Minibinder design against a Salinisphaera universal stress protein

The target is a family 3 universal stress protein from Salinisphaera.

Target sequence: MSREILVPLDLSQPDSIELALPYAVQWARARDASVHLVTVLPDINAGMYPYVAVEATEESRQSAQDRLDEVAAEHIPADLNSATSVLIGRMPRYLIDEINRTHPDMVVMAAHDPGLADIFLGSVSGAVVGHAHCPVLVIRDPELHR

Starting binder: HEYSKLIKKLLKKLQKLFNKIAKELKEKGEPPPIVILVEPGKPYIVTIFVPGGEAYTVEFDEDDDEEEIVQ

All structures and binding outcomes here are computed predictions, not measurements.

Trial 1. L14→G + I34→F. In the binder's first helix, L14 rests against target F120, while I34, in its first strand, forms a backbone hydrogen bond with target R140. Predicted binding is improved, and this becomes the running best. F34 keeps the bond and adds contact with target R140 and P142. G14 hardly reaches F120, which binder V46 now meets. The ring's broader surface or the room left by glycine could be responsible.

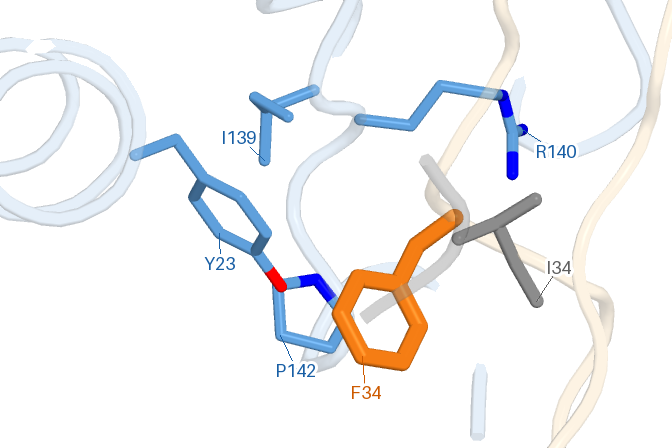
I34→F with target Y23, I139, R140 and P142; close-ups show the old side chain gray, the new one orange and target residues blue. Each close-up shows one of several predicted models, with close polar atoms joined by dashes; the description keeps to bonds found in a majority of the models.

Trial 2. P31→L + I36→V. Binder loop residue P31 grazes target R146; strand residue I36 touches target F120 and R140 and bonds to the V138 backbone. The result is a large predicted loss. L31 meets target P142, and the shorter V36 retains everything but R140. Either mutation could be at fault.

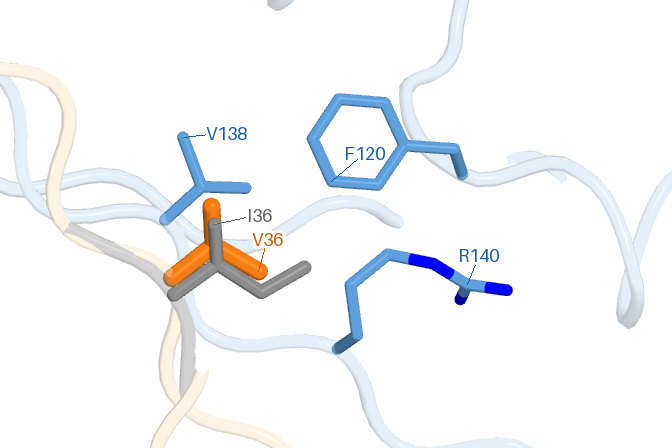
I36→V with target F120, V138 and R140.

Trial 3. Y3→S + P40→L. Both are binder loop residues. Y3 lies against target G126 and A127 and hydrogen-bonds to the S123 and A127 backbones, while P40 sits against target H133, C134 and P135. Predicted binding is sharply reduced. No reliable placement emerges, perhaps because two separate footholds change at once.

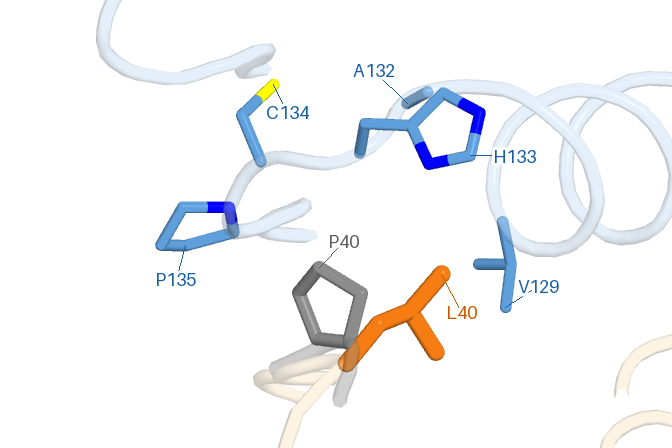
P40→L with target V129 and A132 through P135.

Trial 4. P31→Y. The binder's loop proline has only its glancing contact with target R146. The variant comes out behind in the prediction. Y31 reaches target H145, but distant binder Y3 loses its bond to target A127. Proline may matter more for shaping the loop than for what it touches.

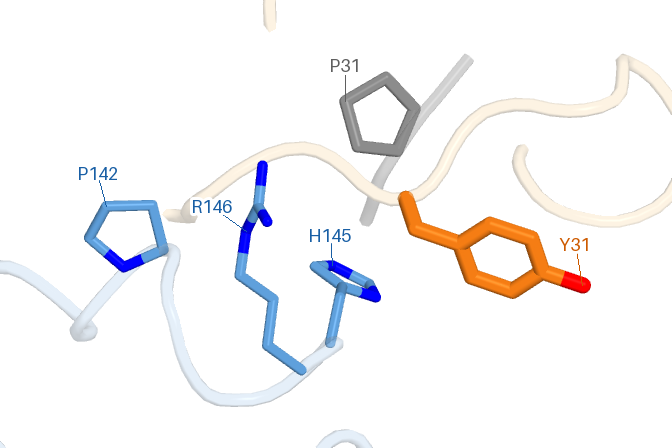
P31→Y with target P142, H145 and R146.

Trial 5. Q15→L. From the binder's first helix, Q15 hydrogen-bonds to the backbone of target D118 and F120 and touches I119 and F120. A large predicted loss follows. L15 touches only D118, and binder Y3, F18 and V46 also lose interactions. Leucine cannot replace the amide's hydrogen bonds, which probably hold this target loop in place.

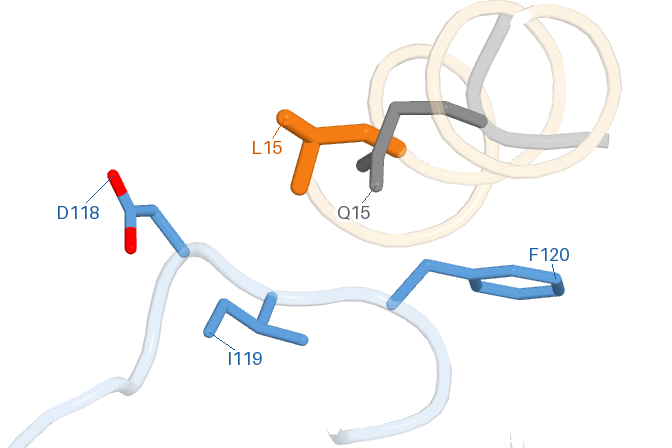
Q15→L with target D118, I119 and F120.

Trial 6. G14→E. The binder's helical glycine scarcely contacts target F120. Predicted binding is greatly reduced. The binder shifts, with E14 meeting target W27 and forming a salt bridge to target R31, while contacts with target L121, A127 and G130 disappear. A carboxylate likely fits poorly beside the hydrophobic F120.

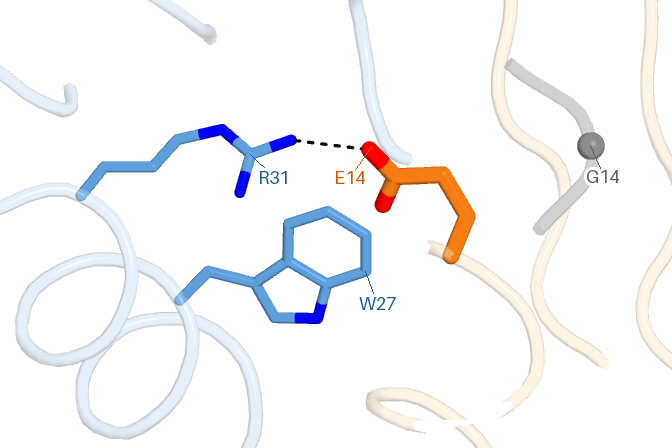
G14→E with target W27 and R31, the old binder overlaid on the new pose.

Trial 7. L37→P. Binder L37 lies against target L137, between two binder residues that bond to the target's strand. This falls far behind in the prediction, which finds no dependable binding position. Proline lacks a backbone NH and kinks strands, so it probably disrupts the pairing.

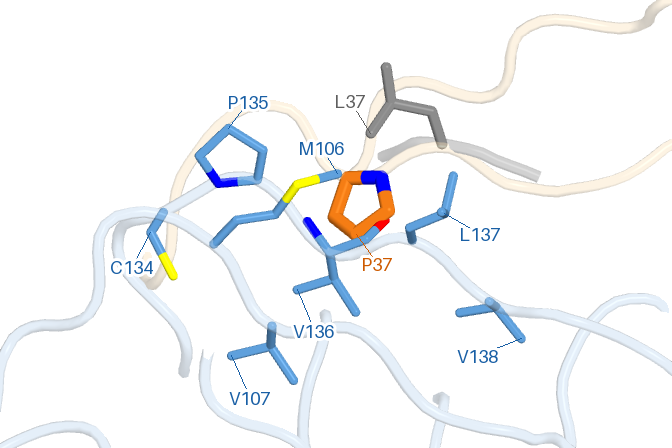
L37→P, overlaid on the earlier pose, with target M106, V107 and C134 through V138.

Trial 8. V35→Y. In the same binder strand, V35 touches target Y23. Predicted binding is essentially unchanged, and the running best stays. Y35 contacts target Y23 and I139, while binder F34 loses its side-chain contact with target R140. The ring seems to fit without net benefit.

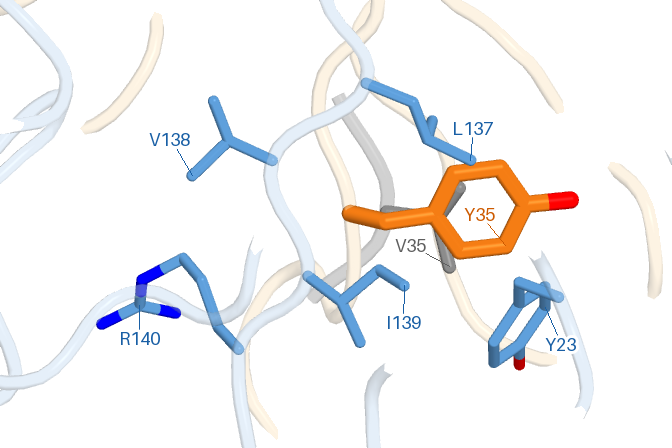
V35→Y with target Y23 and L137 through R140.

Trial 9. V35→A. The same binder valine, beside target Y23, is replaced. This yields a predicted gain and the new running best. A35 only brushes target L137, V138 and I139, and binder F34 again loses side-chain contact with target R140. The contacts do not explain the gain, though alanine may let the strands settle together more easily.

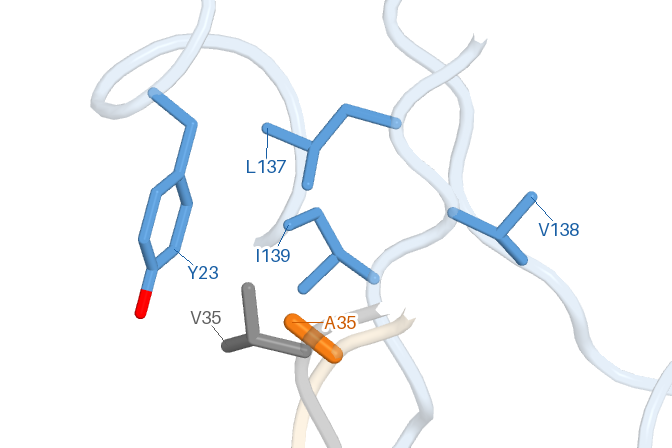
V35→A with target Y23, L137, V138 and I139.

Trial 10. P31→L. In the running best, this binder loop proline has no consistent target contact. Predicted binding is strongly reduced. L31 meets target P142, but binder Y3 leaves target A127 and H131, and binder L10 leaves target F120. As with tyrosine, losing proline's rigidity may unsettle distant contacts.

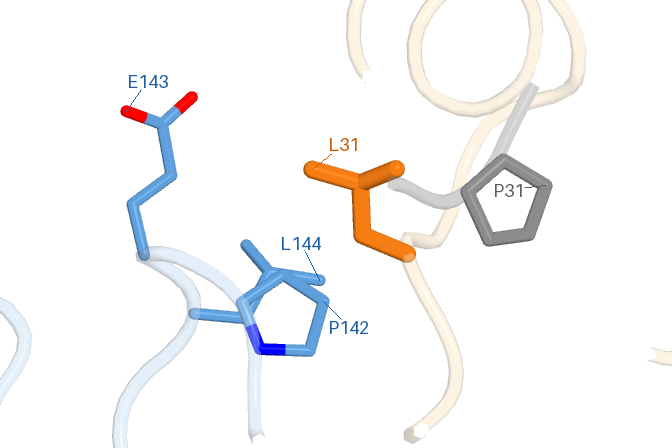
P31→L with target P142, E143 and L144.

Trial 11. I7→R + P31→L. Binder I7 lies helix to helix against target G130, while P31 is largely free of the target. The pair brings a large predicted loss. R7 only skims target S123 and G126, and L31 again meets P142. P31→L alone is similarly costly, so arginine's share is unclear.

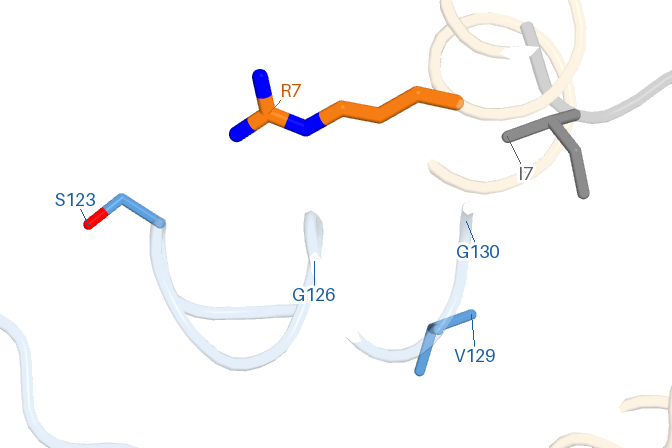
I7→R with target S123, G126, V129 and G130.

Trial 12. P33→K. Just before the binder's first strand, P33 lightly touches target R140. The variant comes out far behind in the prediction. K33 forms a salt bridge with target D141, but binder L10 and V46 lose target F120, and Y3 loses target A127. An ion pair apparently cannot replace the proline's backbone restraint.

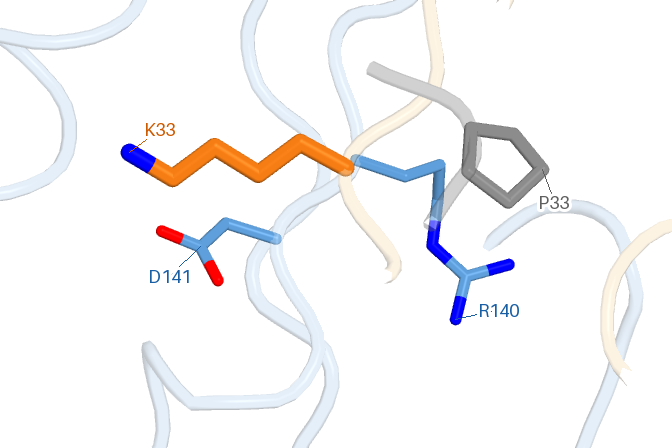
P33→K with target R140 and D141, the old binder overlaid on the new pose.

Trial 13. N19→K. On the binder's first helix, N19 makes marginal contact with target D118. Predicted binding is about unchanged, so the mutation is not kept. Binder K19 and A22 both touch D118, but no salt bridge appears, suggesting that the added charge contributes little.

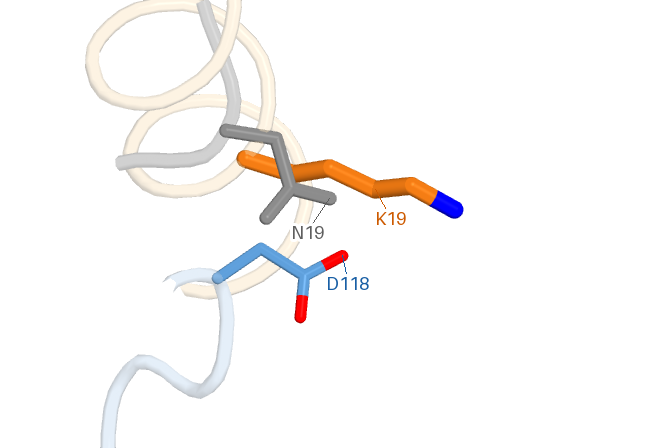
N19→K with target D118.

Trial 14. I7→R + F18→Y. Along the binder's first helix, I7 touches target G130, and F18 nestles among target D118, I119, F120 and R140. Predicted binding is reduced. R7 still reaches G130, and Y18 adds hydrogen bonds to target R140 and the A117 backbone. However, binder Y3 loses target A127 and L10 loses F120, which may outweigh the new bonds. Neither mutation is isolated.

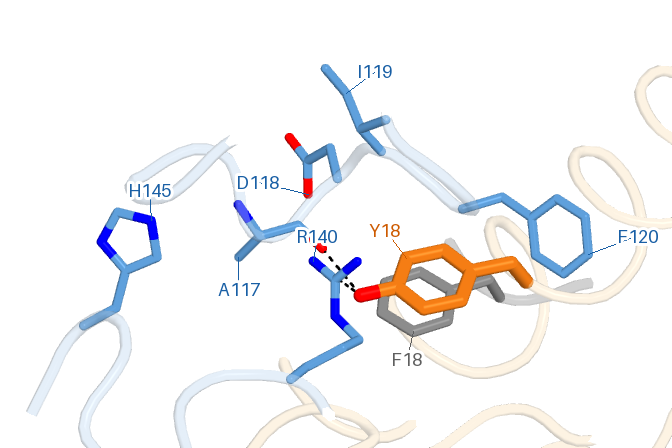
F18→Y with target A117 through F120, R140 and H145.

Trial 15. Q15→I. The binder's glutamine bonds to the target backbone at D118 and F120. The predicted loss is large. I15 touches F120 without hydrogen bonding, and binder L10 loses that ring. Like leucine, isoleucine probably leaves the loop's backbone without a polar partner.

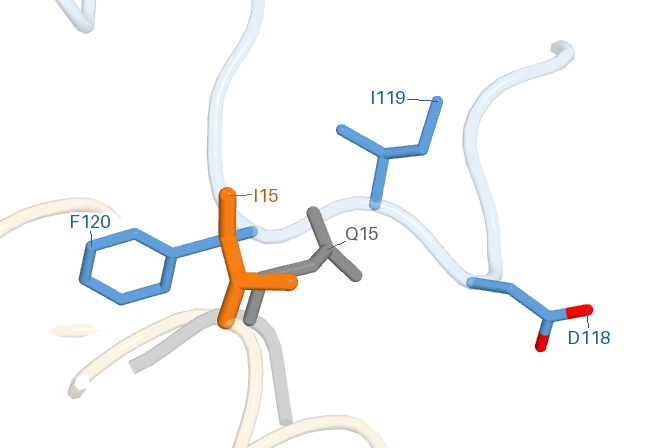
Q15→I with target D118, I119 and F120.

Trial 16. Q15→R + F18→Y. Binder Q15 bonds to the target's D118–F120 loop, and F18 touches that loop and target R140. Together they come out behind in the prediction. R15 forms a salt bridge with D118 but lacks the backbone bonds, and Y18 touches only I119 and F120. Charge may substitute imperfectly for the amide, although tyrosine could share the blame.

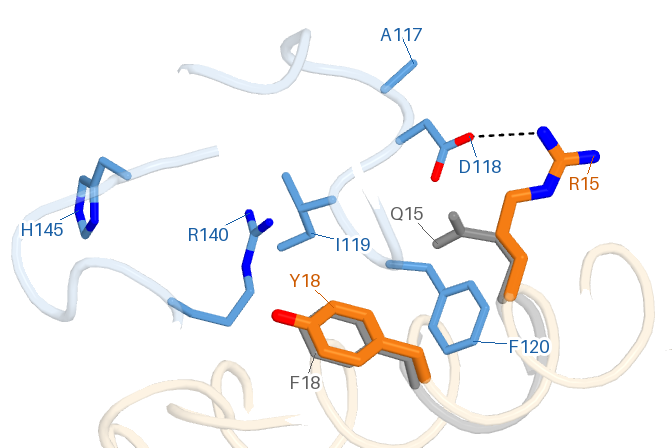
Q15→R + F18→Y with target A117 through F120, R140 and H145.

Trial 17. P40→T. Just past the binder's first strand, P40 sits against target H133, C134 and P135. This gives a predicted loss. T40 trades those contacts for hydrogen bonds to the backbone of target A132 and C134. Proline's close fit and stiffness seem to be worth more.

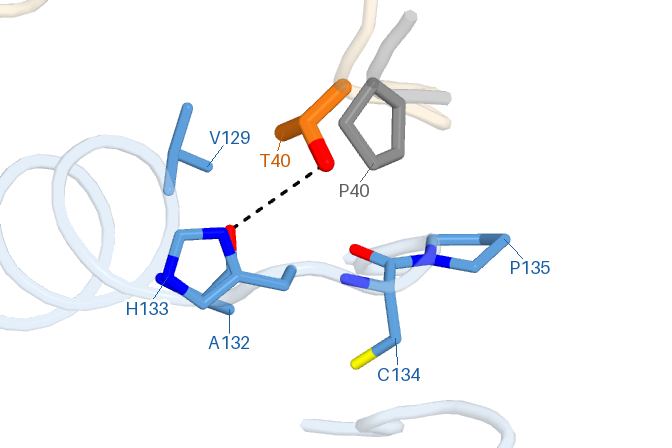
P40→T with target V129 and A132 through P135.

The best design overall comes from trial 9 and carries L14→G + I34→F + V35→A. It comes out far ahead of the starting binder in the prediction, with a confidently modelled interface.

Final binder: HEYSKLIKKLLKKGQKLFNKIAKELKEKGEPPPFAILVEPGKPYIVTIFVPGGEAYTVEFDEDDDEEEIVQ

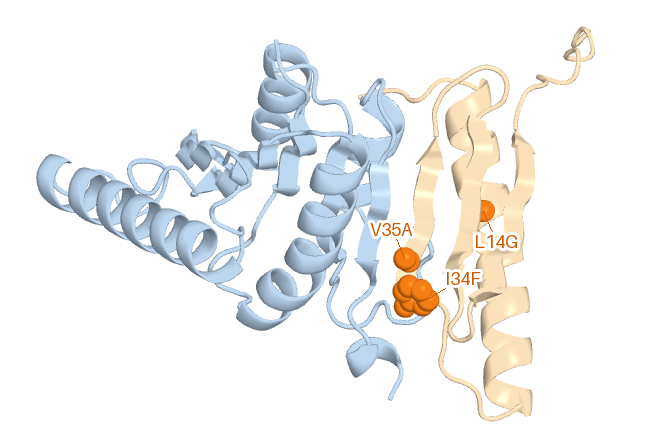
The final complex, with the target pale blue, the binder pale orange and side chains that differ from the start as orange spheres.

The predictions favor a binder strand paired with the target's, with binder F34, I36 and V38 bonding to the backbone of target R140, V138 and V136. Binder L37 covers target L137, and proline there is best avoided. At binder position 35, alanine is preferred to valine or tyrosine.

Around target F120, the models favor hydrophobic side chains at binder L10, F18, I36 and V46, plus glutamine at 15 to bond with the loop's backbone. Leucine or isoleucine at 15 and glutamate at 14 bring large predicted losses. Glycine at 14 and phenylalanine at 34 are supported only as a pair. Binder Y3 and I7 cover the target helix around A127, G130 and H131, though neither is tested alone.

Finally, the predictions favor keeping binder prolines 31, 33 and 40, even where they hardly meet the target. New salt bridges and hydrogen bonds bring no predicted gain when they come at the expense of these established contacts.